Nanobody recognition of a Microviridae nonstructural protein

This site on a nonstructural protein from Microviridae sp. posed a problem of mixed chemistry. Nonpolar and aromatic side chains lay among acidic and other polar groups, so a binder had to cover the first kind without stripping the second of water and leaving them unpaired. Nothing here was tested at the bench: every structure and every effect on binding was a model's prediction.

The target sequence was: MKYVYSVFDKKAGVYCTPFVSHSDATATRDFRQAVNDPSTQVCKYASDFELFCLGAWDEDVGSLQPTASPVFVVNGMSLQEAS

The starting binder, a 122-residue nanobody, was: QVQLQESGGGLVQAGGSLRLSCAAAGRTSGIQAVGWFRQAPGKEREFVGTMDLLYGLTYYADSVKGRFIISRDNAKNTVYLQMNSLKPEDTAVYYCAAKVLDEDEDKEERYWGQGTQVTVSS

Backbone model:
């Protein structure tokens, strides 16, 4: 069982290309890495980016079950490390 | 590290109902999903339905959709299969299976219960 996530760009008003992760924790870990990478726009404008879960992916049966609406996980600013 | 025990099977008349239980023990905090499967004599094991335990999203095989409902009681670490409008073709051994994420959340393992017999008579 895995889950489908996307990062919402609040300035552009769009959800980025979705990705699959094992859990909110692993998706947050990947998002945290981007938030702390100085070469990314997510790092530069961390408060504008939010991680959402879009649904559950069961790879054993090929089932994608969406949530009723995107479920907020974390805002990028809360993951950003102070230098 | 997870042990599963099904219960609630038995003999029931066509049109009747049964509720199966899948009780989990051990490292239950790592369980991400519980699925129900069944195997009739001389047939391959078939998927019945699944529930993810993070958001409670369910998915059912077409043959049981609308008749079977998966639910849970997190306090008891138990997932249920409510089987309504039972038909003779629902006769099988029913198994629950748990998908469990390891402590590092990098690998997923599957654990099976021993099964419980459901017999639907006409």
């Amino acid at each position: 069982m895995k889950y489908v996530y996307s990062v919402f760009d609040k300035k552009a008003g769009v959800y980025c290309t979705p990705f699959v992760s094992h859990s909110d924790a692993t998706a947050t870990r990947d998002f945290r890495q981007a938030v702390n990478d100085p070469s990314t726009q997510v790092c530069k404008y961390a408060s504008d980016f939010e991680l959402f879960c879009l649904g559950a992916w069961d790879e054993d049966v090929g089932s994608l079950q969406p949530t009723a609406s995107p479920v907020f996980v974390v805002n990028g600013m809360s993951l950003q490390e102070a230098s | 590290q997870v042990q599963l025990q099904e219960s609630g099977g038995g003999l029931v008349q066509a049109g009747g109902s049964l509720r199966l239980s899948c009780a989990a023990a051990g490292r239950t905090s790592g369980i991400q999903a519980v699925g129900w499967f069944r195997q009739a004599p001389g047939k391959e094991r078939e998927f019945v339905g699944t529930m993810d335990l993070l958001y409670g999203l369910t998915y059912y095989a077409d043959s049981v959709k609308g008749r079977f409902i998966i639910s849970r009681d997190n306090a008891k670490n138990t997932v249920y299969l409510q089987m309504n409008s039972l038909k003779p073709e629902d006769t099988a051994v029913y198994y629950c299976a748990a998908k469990v994420l390891d402590e590092d959340e990098d690998k997923e393992e599957r654990y099976w219960g021993q099964g419980t017999q459901v017999t639907v008579s006409s």

Numbering ran sequentially along each chain rather than by an antibody scheme. At the outset, the binder's CDR2 lay against target Met1, Tyr3 and neighbouring strands, while CDR3 reached target His22, Ser23, Asp58 and Asp60. Every change was made in the binder, and each variant was compared with the current lead, initially the starting design.

The first variant, D52E+Y55F in CDR2, strengthened predicted binding. Glu52 kept the contacts of Asp52, packing on target Met1, Tyr3 and Ala56 and hydrogen bonding to Tyr3. Phe55, lacking the tyrosine hydroxyl, gave up a hydrogen bond to target Asp24 but added Thr67 to its contacts with Tyr3, Cys53 and Val71. Binder Tyr59 also gained a hydrogen bond to target Asp58. Neither change could be credited separately, and both passed into the current lead.

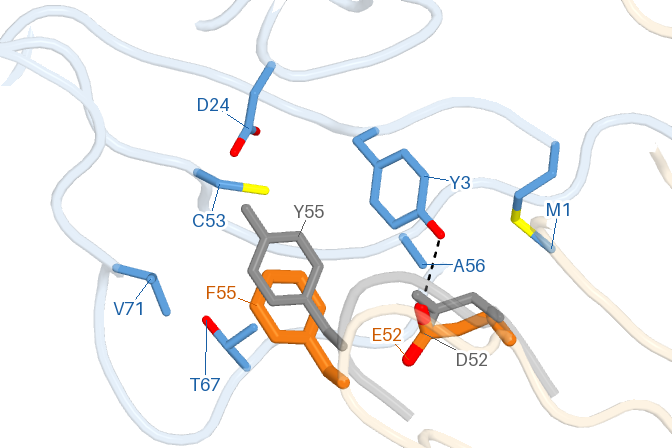
D52E+Y55F is shown near target Met1, Tyr3, Cys53 and Val71, with old side chains in gray, new ones in orange and target residues in blue. Here and below, any dashes link polar atoms that lie close in one sampled model; the discussion ignores those that don't recur across predictions.

With F55A+Y59W, predicted binding was much weaker. Ala55 only grazed target Thr67, where the phenyl ring had covered a whole patch. Trp59, also in CDR2, still hydrogen bonded to target Asp58 but lost Val61 and Ser63. Uncovering nonpolar surface was a likely cost, although either change could have contributed.

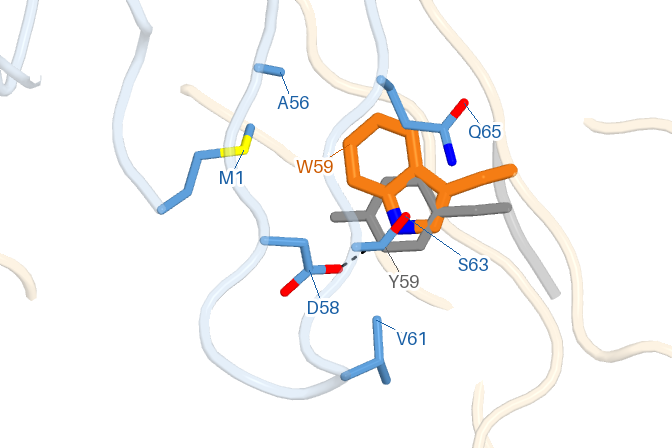
Y59W is shown with target Asp58, Val61, Ser63 and Gln65.

L57V+D104L weakened predicted binding sharply. In the lead, Leu57 of CDR2 rested on target Gln65, and Asp104 of CDR3 just brushed target Thr26. The variant could not be placed reliably on the target, and those modest contacts did not explain so large a loss.

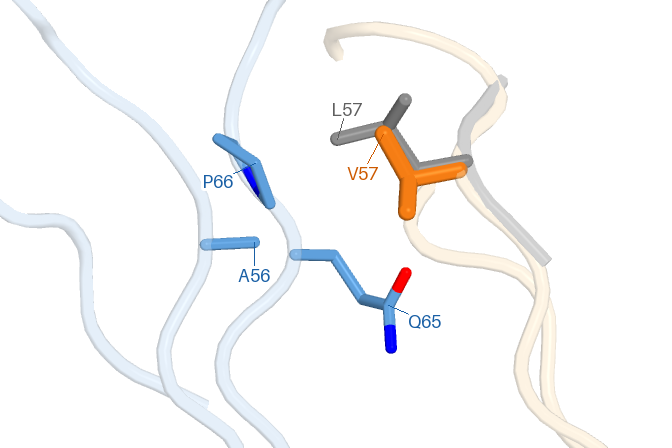
L57V, with the variant overlaid on the earlier design's pose, is shown beside target Ala56, Gln65 and Pro66.

Y59T gave weaker predicted binding. Tyr59 had spanned target Met1, Asp58, Val61, Ser63 and Gln65, with a hydrogen bond to Asp58. Thr59 reached only Ser63, to which it hydrogen bonded. A hydroxyl on a short side chain apparently could not replace one carried on a broad ring.

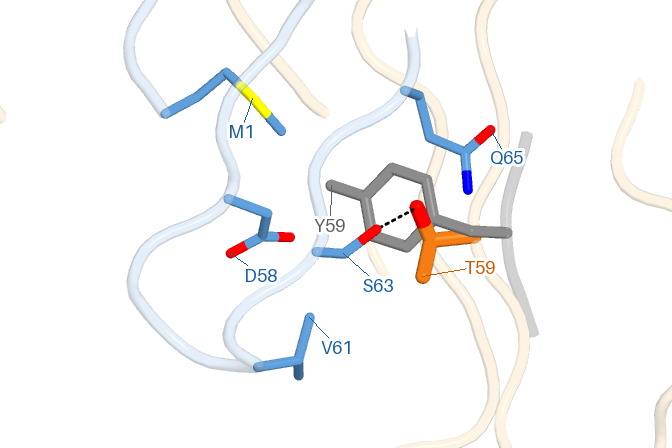
Y59T is shown among target Met1, Asp58, Val61, Ser63 and Gln65.

Predicted binding became stronger with L54V. Both leucine and the shorter, beta-branched valine packed against target Tyr3 from this CDR2 position, so the contacts offered no explanation. Val54 was carried into the current lead.

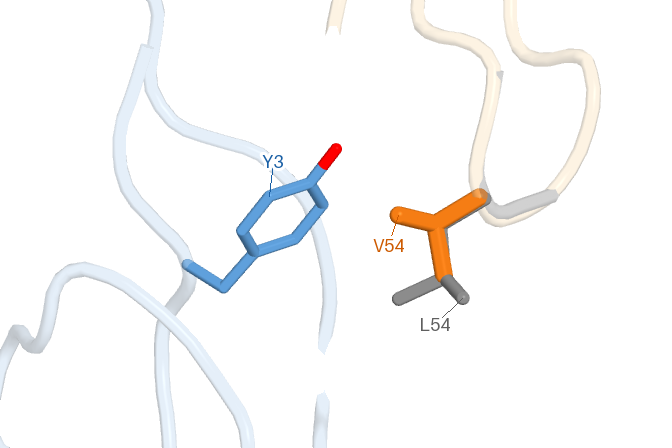
L54V is shown next to target Tyr3.

Q32R+V54R left predicted binding about the same. In CDR1, Arg32 kept the hydrogen bond that Gln32 had made to the backbone of target His22, added another to the Met1 backbone and packed on Tyr3. Arg54 extended past target Tyr3 to Cys53 and formed a salt bridge with Asp24. The cost of desolvating and ordering two long, charged side chains may have offset these gains. The lead stayed as it was.

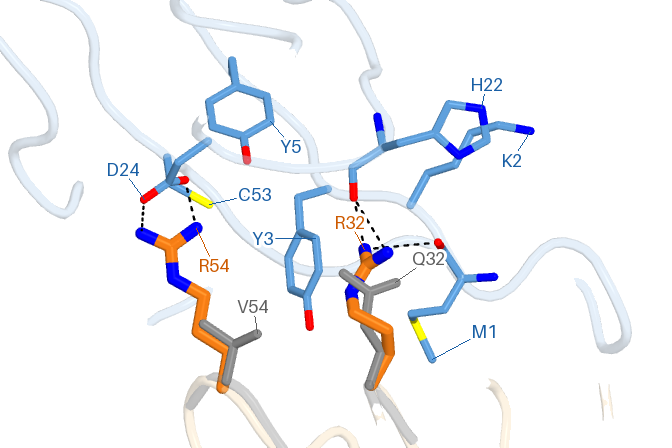
Q32R+V54R is shown with target Met1, Tyr3, His22, Asp24 and Cys53.

For D106I+R110H, both in CDR3, predicted binding was far weaker. Asp106 had hardly reached target His22, whereas Arg110 had formed a salt bridge with target Asp60. Histidine is shorter and mostly neutral, and so unlikely to preserve that pairing. No dependable bound structure emerged, however, and the cause remained uncertain.

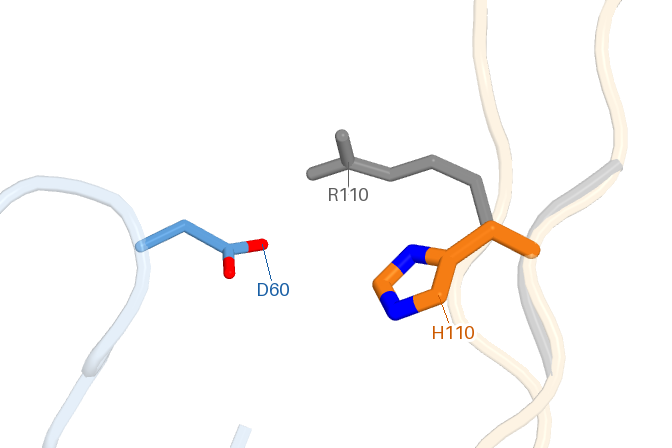
R110H, with the variant superimposed on the earlier design's pose, is shown near target Asp60.

The CDR3 pair L101Y+K107E made little difference to predicted binding. Tyr101 retained leucine's contact with target His22 and extended to Thr26, while neither residue at binder position 107 engaged the target steadily. Binder Glu108 gained a salt bridge to target Lys2, but binder Glu105 lost its hydrogen bond to target Ser23. The loop seemed to trade contacts evenly, and neither change was kept.

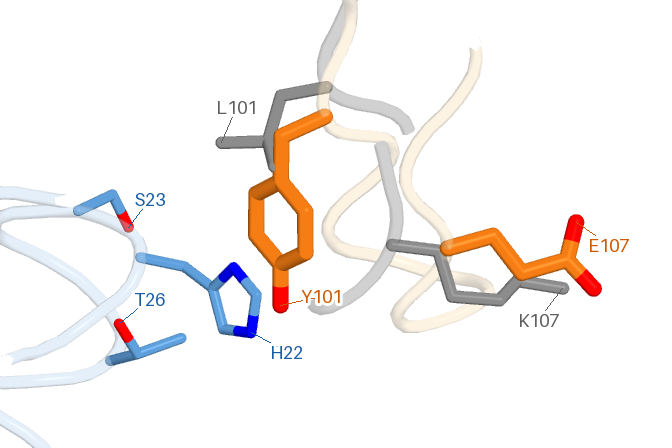
L101Y+K107E is shown with target His22, Ser23 and Thr26.

T50K+F55Y produced much weaker predicted binding. Thr50 of CDR2 had only skimmed target Met1 and Asp58, and Phe55 had covered the patch around target Tyr3. The variant had no trustworthy pose. Since tyrosine had occupied position 55 in the starting complex, suspicion fell on the long, charged Lys50, which may have lacked room.

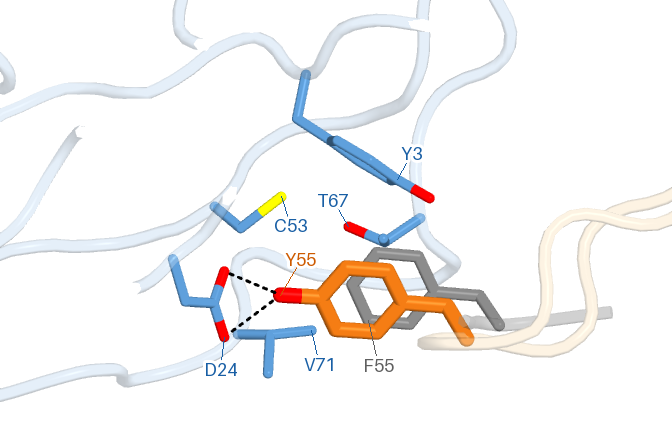
F55Y is shown with target Tyr3, Asp24, Cys53, Thr67 and Val71.

V54K+L101Y made predicted binding stronger. Lys54 kept valine's contact with target Tyr3, added Cys53 and formed a salt bridge with Asp24. Lysine suited this boundary, offering methylene groups to the nonpolar surface and a positive tip to the acid. Tyr101 again covered target His22 and Thr26, and binder Glu103 replaced Glu105 as the partner of target Ser23. Neither change was isolated, and both Tyr101 and an Asp24 salt bridge had appeared before without net benefit, so context probably mattered. This variant became the current lead.

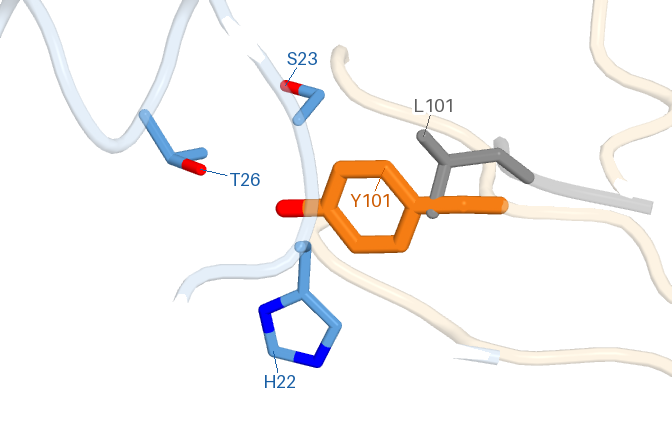
L101Y is shown beside target His22, Ser23 and Thr26.

Predicted binding fell steeply with K54L+Y59R. Leu54 touched only target Tyr3, losing Cys53 and the Asp24 salt bridge. Arg59 formed a salt bridge with target Asp58 but gave up tyrosine's packing on Val61, Ser63 and Gln65, and binder Phe47 also lost target Val61. The new ion pair evidently did not repay the combined losses.

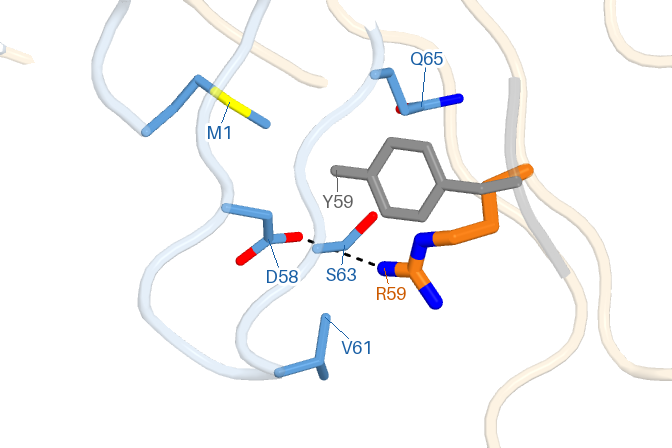
Y59R is shown with target Asp58, Val61, Ser63 and Gln65.

K54F+F55W was also predicted to bind much more weakly. Phe54 made only glancing contact with target Tyr3 and could not pair with Asp24. Trp55 touched the same target residues as Phe55, but binder Glu52 lost target Ala56 and binder Tyr59 lost target Val61. The added bulk of two neighbouring rings may have disturbed the seating of CDR2.

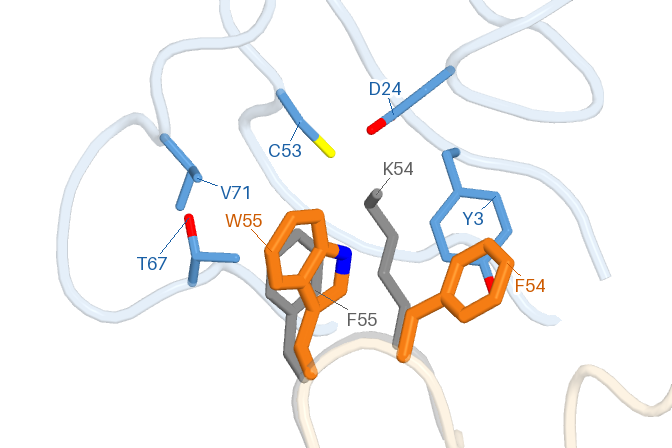
K54F+F55W is shown near target Tyr3, Asp24, Cys53, Thr67 and Val71.

D106G left predicted binding essentially unchanged. Asp106 had only brushed target His22, and glycine made no lasting contact. The side chain therefore appeared dispensable, though its removal gave no reason to replace the lead.

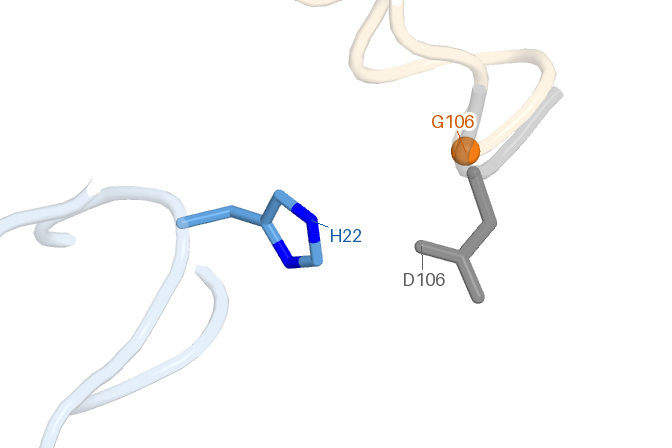
D106G is shown near target His22.

Much weaker predicted binding followed E52D+F55I. Asp52 held the hydrogen bond to target Tyr3 but, one methylene shorter, lost Met1 and Ala56. Ile55 packed on target Tyr3, Gly55 and Thr67 while losing Cys53 and Val71. Charge and hydrophobicity were conserved, which suggested that reach or shape mattered at one or both positions.

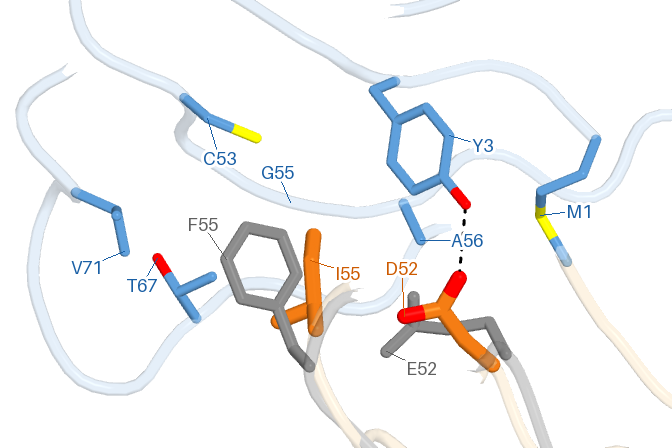
E52D+F55I is shown with target Met1, Tyr3, Cys53, Ala56 and Val71.

R110Y had no appreciable effect on predicted binding. Tyr110 replaced arginine's salt bridge to target Asp60 with a hydrogen bond and packing on the same residue. A positive charge thus seemed unnecessary here, and the loss of that charge alone was unlikely to explain D106I+R110H. The lead kept Arg110.

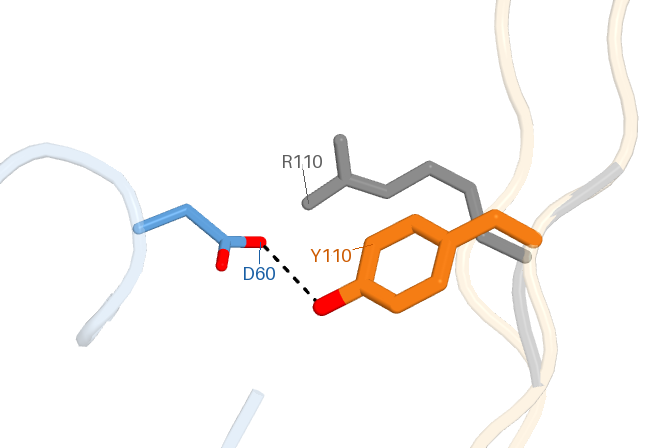
R110Y is shown beside target Asp60.

E52N weakened predicted binding greatly. Asn52 still hydrogen bonded to target Tyr3 and touched Ala56, but it lost Met1. Binder Tyr59, meanwhile, lost target Asp58 and Gln65. This single change showed the importance of Glu52, whose reach may have helped seat the loop, although length and charge had been altered together.

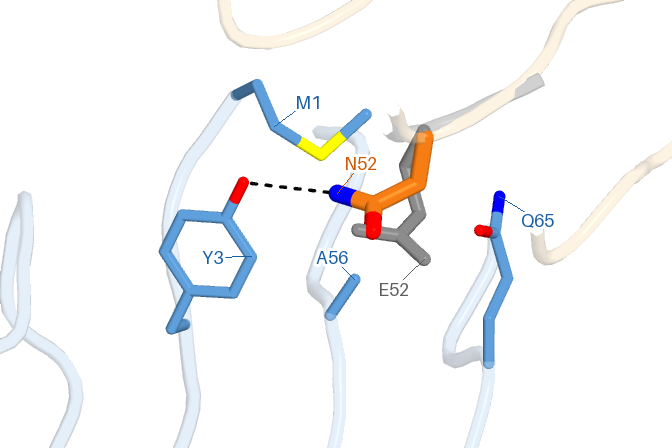
E52N is shown with target Met1, Tyr3, Ala56 and Gln65.

With Q32T+F55Y, predicted binding held about level. Thr32 hydrogen bonded to the backbone of target Met1 instead of His22, and Tyr55 covered the same target patch as Phe55. Tolerance of the hydroxyl here pointed further toward Lys50 as the problem in T50K+F55Y, and hinted that Glu52 had supplied much of the gain from D52E+Y55F. The lead was retained.

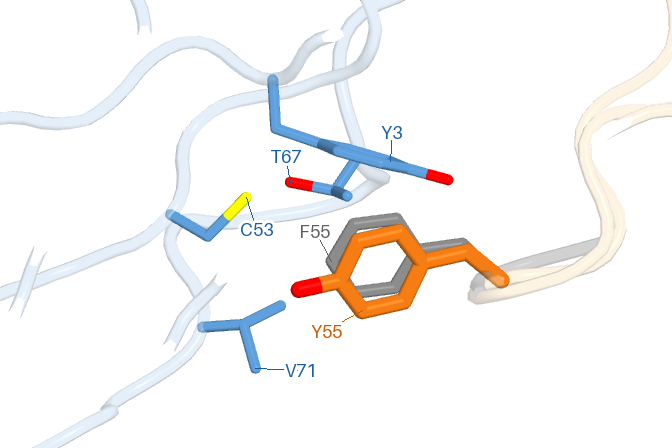
F55Y is shown with target Tyr3, Cys53, Thr67 and Val71.

F55V+L57V made predicted binding far weaker. Val55 kept only target Thr67, losing Tyr3, Cys53 and Val71, whereas Val57 still packed on target Gln65 as leucine had. The contacts implicated the missing ring, but Val57 had also been present in another much weaker variant and could not be cleared.

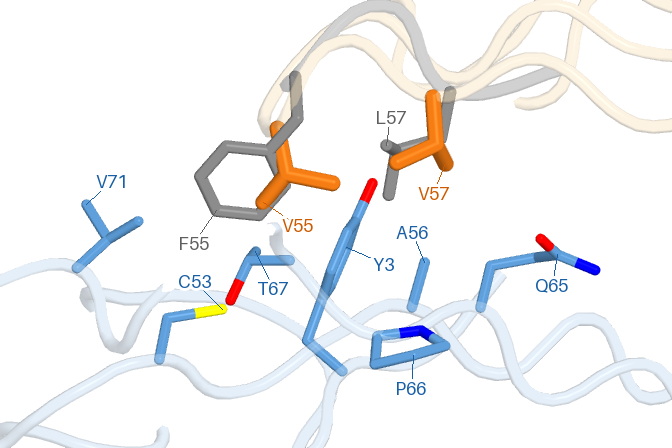
F55V+L57V is shown with target Tyr3, Cys53, Gln65, Thr67 and Val71.

The best design overall was the lead established by V54K+L101Y, which differed from the start by D52E+L54K+Y55F+L101Y. Its interface was modelled with confidence, and its predicted binding was much stronger than that of the starting nanobody.

Its sequence was: QVQLQESGGGLVQAGGSLRLSCAAAGRTSGIQAVGWFRQAPGKEREFVGTMELKFGLTYYADSVKGRFIISRDNAKNTVYLQMNSLKPEDTAVYYCAAKVYDEDEDKEERYWGQGTQVTVSS

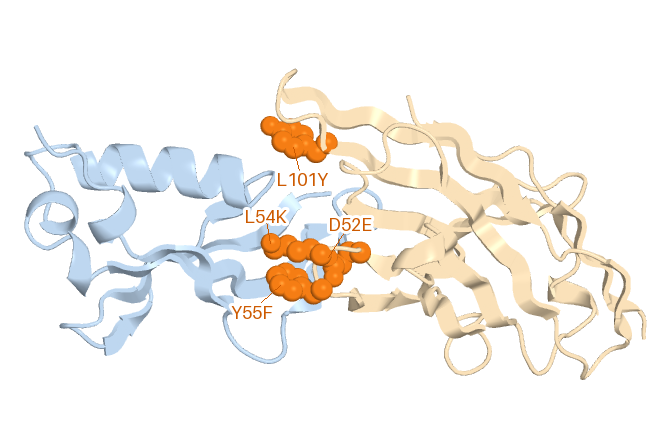
The whole final complex is shown with the target in pale blue, the binder in pale orange and side chains that differ from the start as orange spheres.

The predictions favored a binder whose interface rested on a closely fitted CDR2. They preferred glutamate at binder position 52, reaching target Met1 and Ala56 while hydrogen bonding to Tyr3. Position 55 was best served by a six-membered aromatic ring, phenylalanine or tyrosine, over target Tyr3, Cys53, Thr67 and Val71. Position 59 called for tyrosine, combining broad packing with a hydrogen bond to target Asp58. At position 54, valine improved on leucine, and the best design used lysine to reach target Asp24.

Around this core, binder Lys99 paired with target Asp58 and Asp60, and binder Phe47 covered target Val61, though neither was varied. Binder Tyr101 lay on target His22 and Thr26 without a demonstrated benefit of its own. Position 110 accepted arginine or tyrosine as a partner for target Asp60, and position 106 tolerated glycine.

The clearest changes to avoid were asparagine at binder position 52 and threonine at 59, each of which weakened predicted binding on its own. Paired changes also argued, less directly, against small or aliphatic residues at 55, added ring bulk at 54 and 55, tryptophan or arginine at 59, valine at 57 and lysine at 50. Above all, the predictions favored preserving the shape and packing of CDR2, since a new salt bridge did not by itself ensure a gain.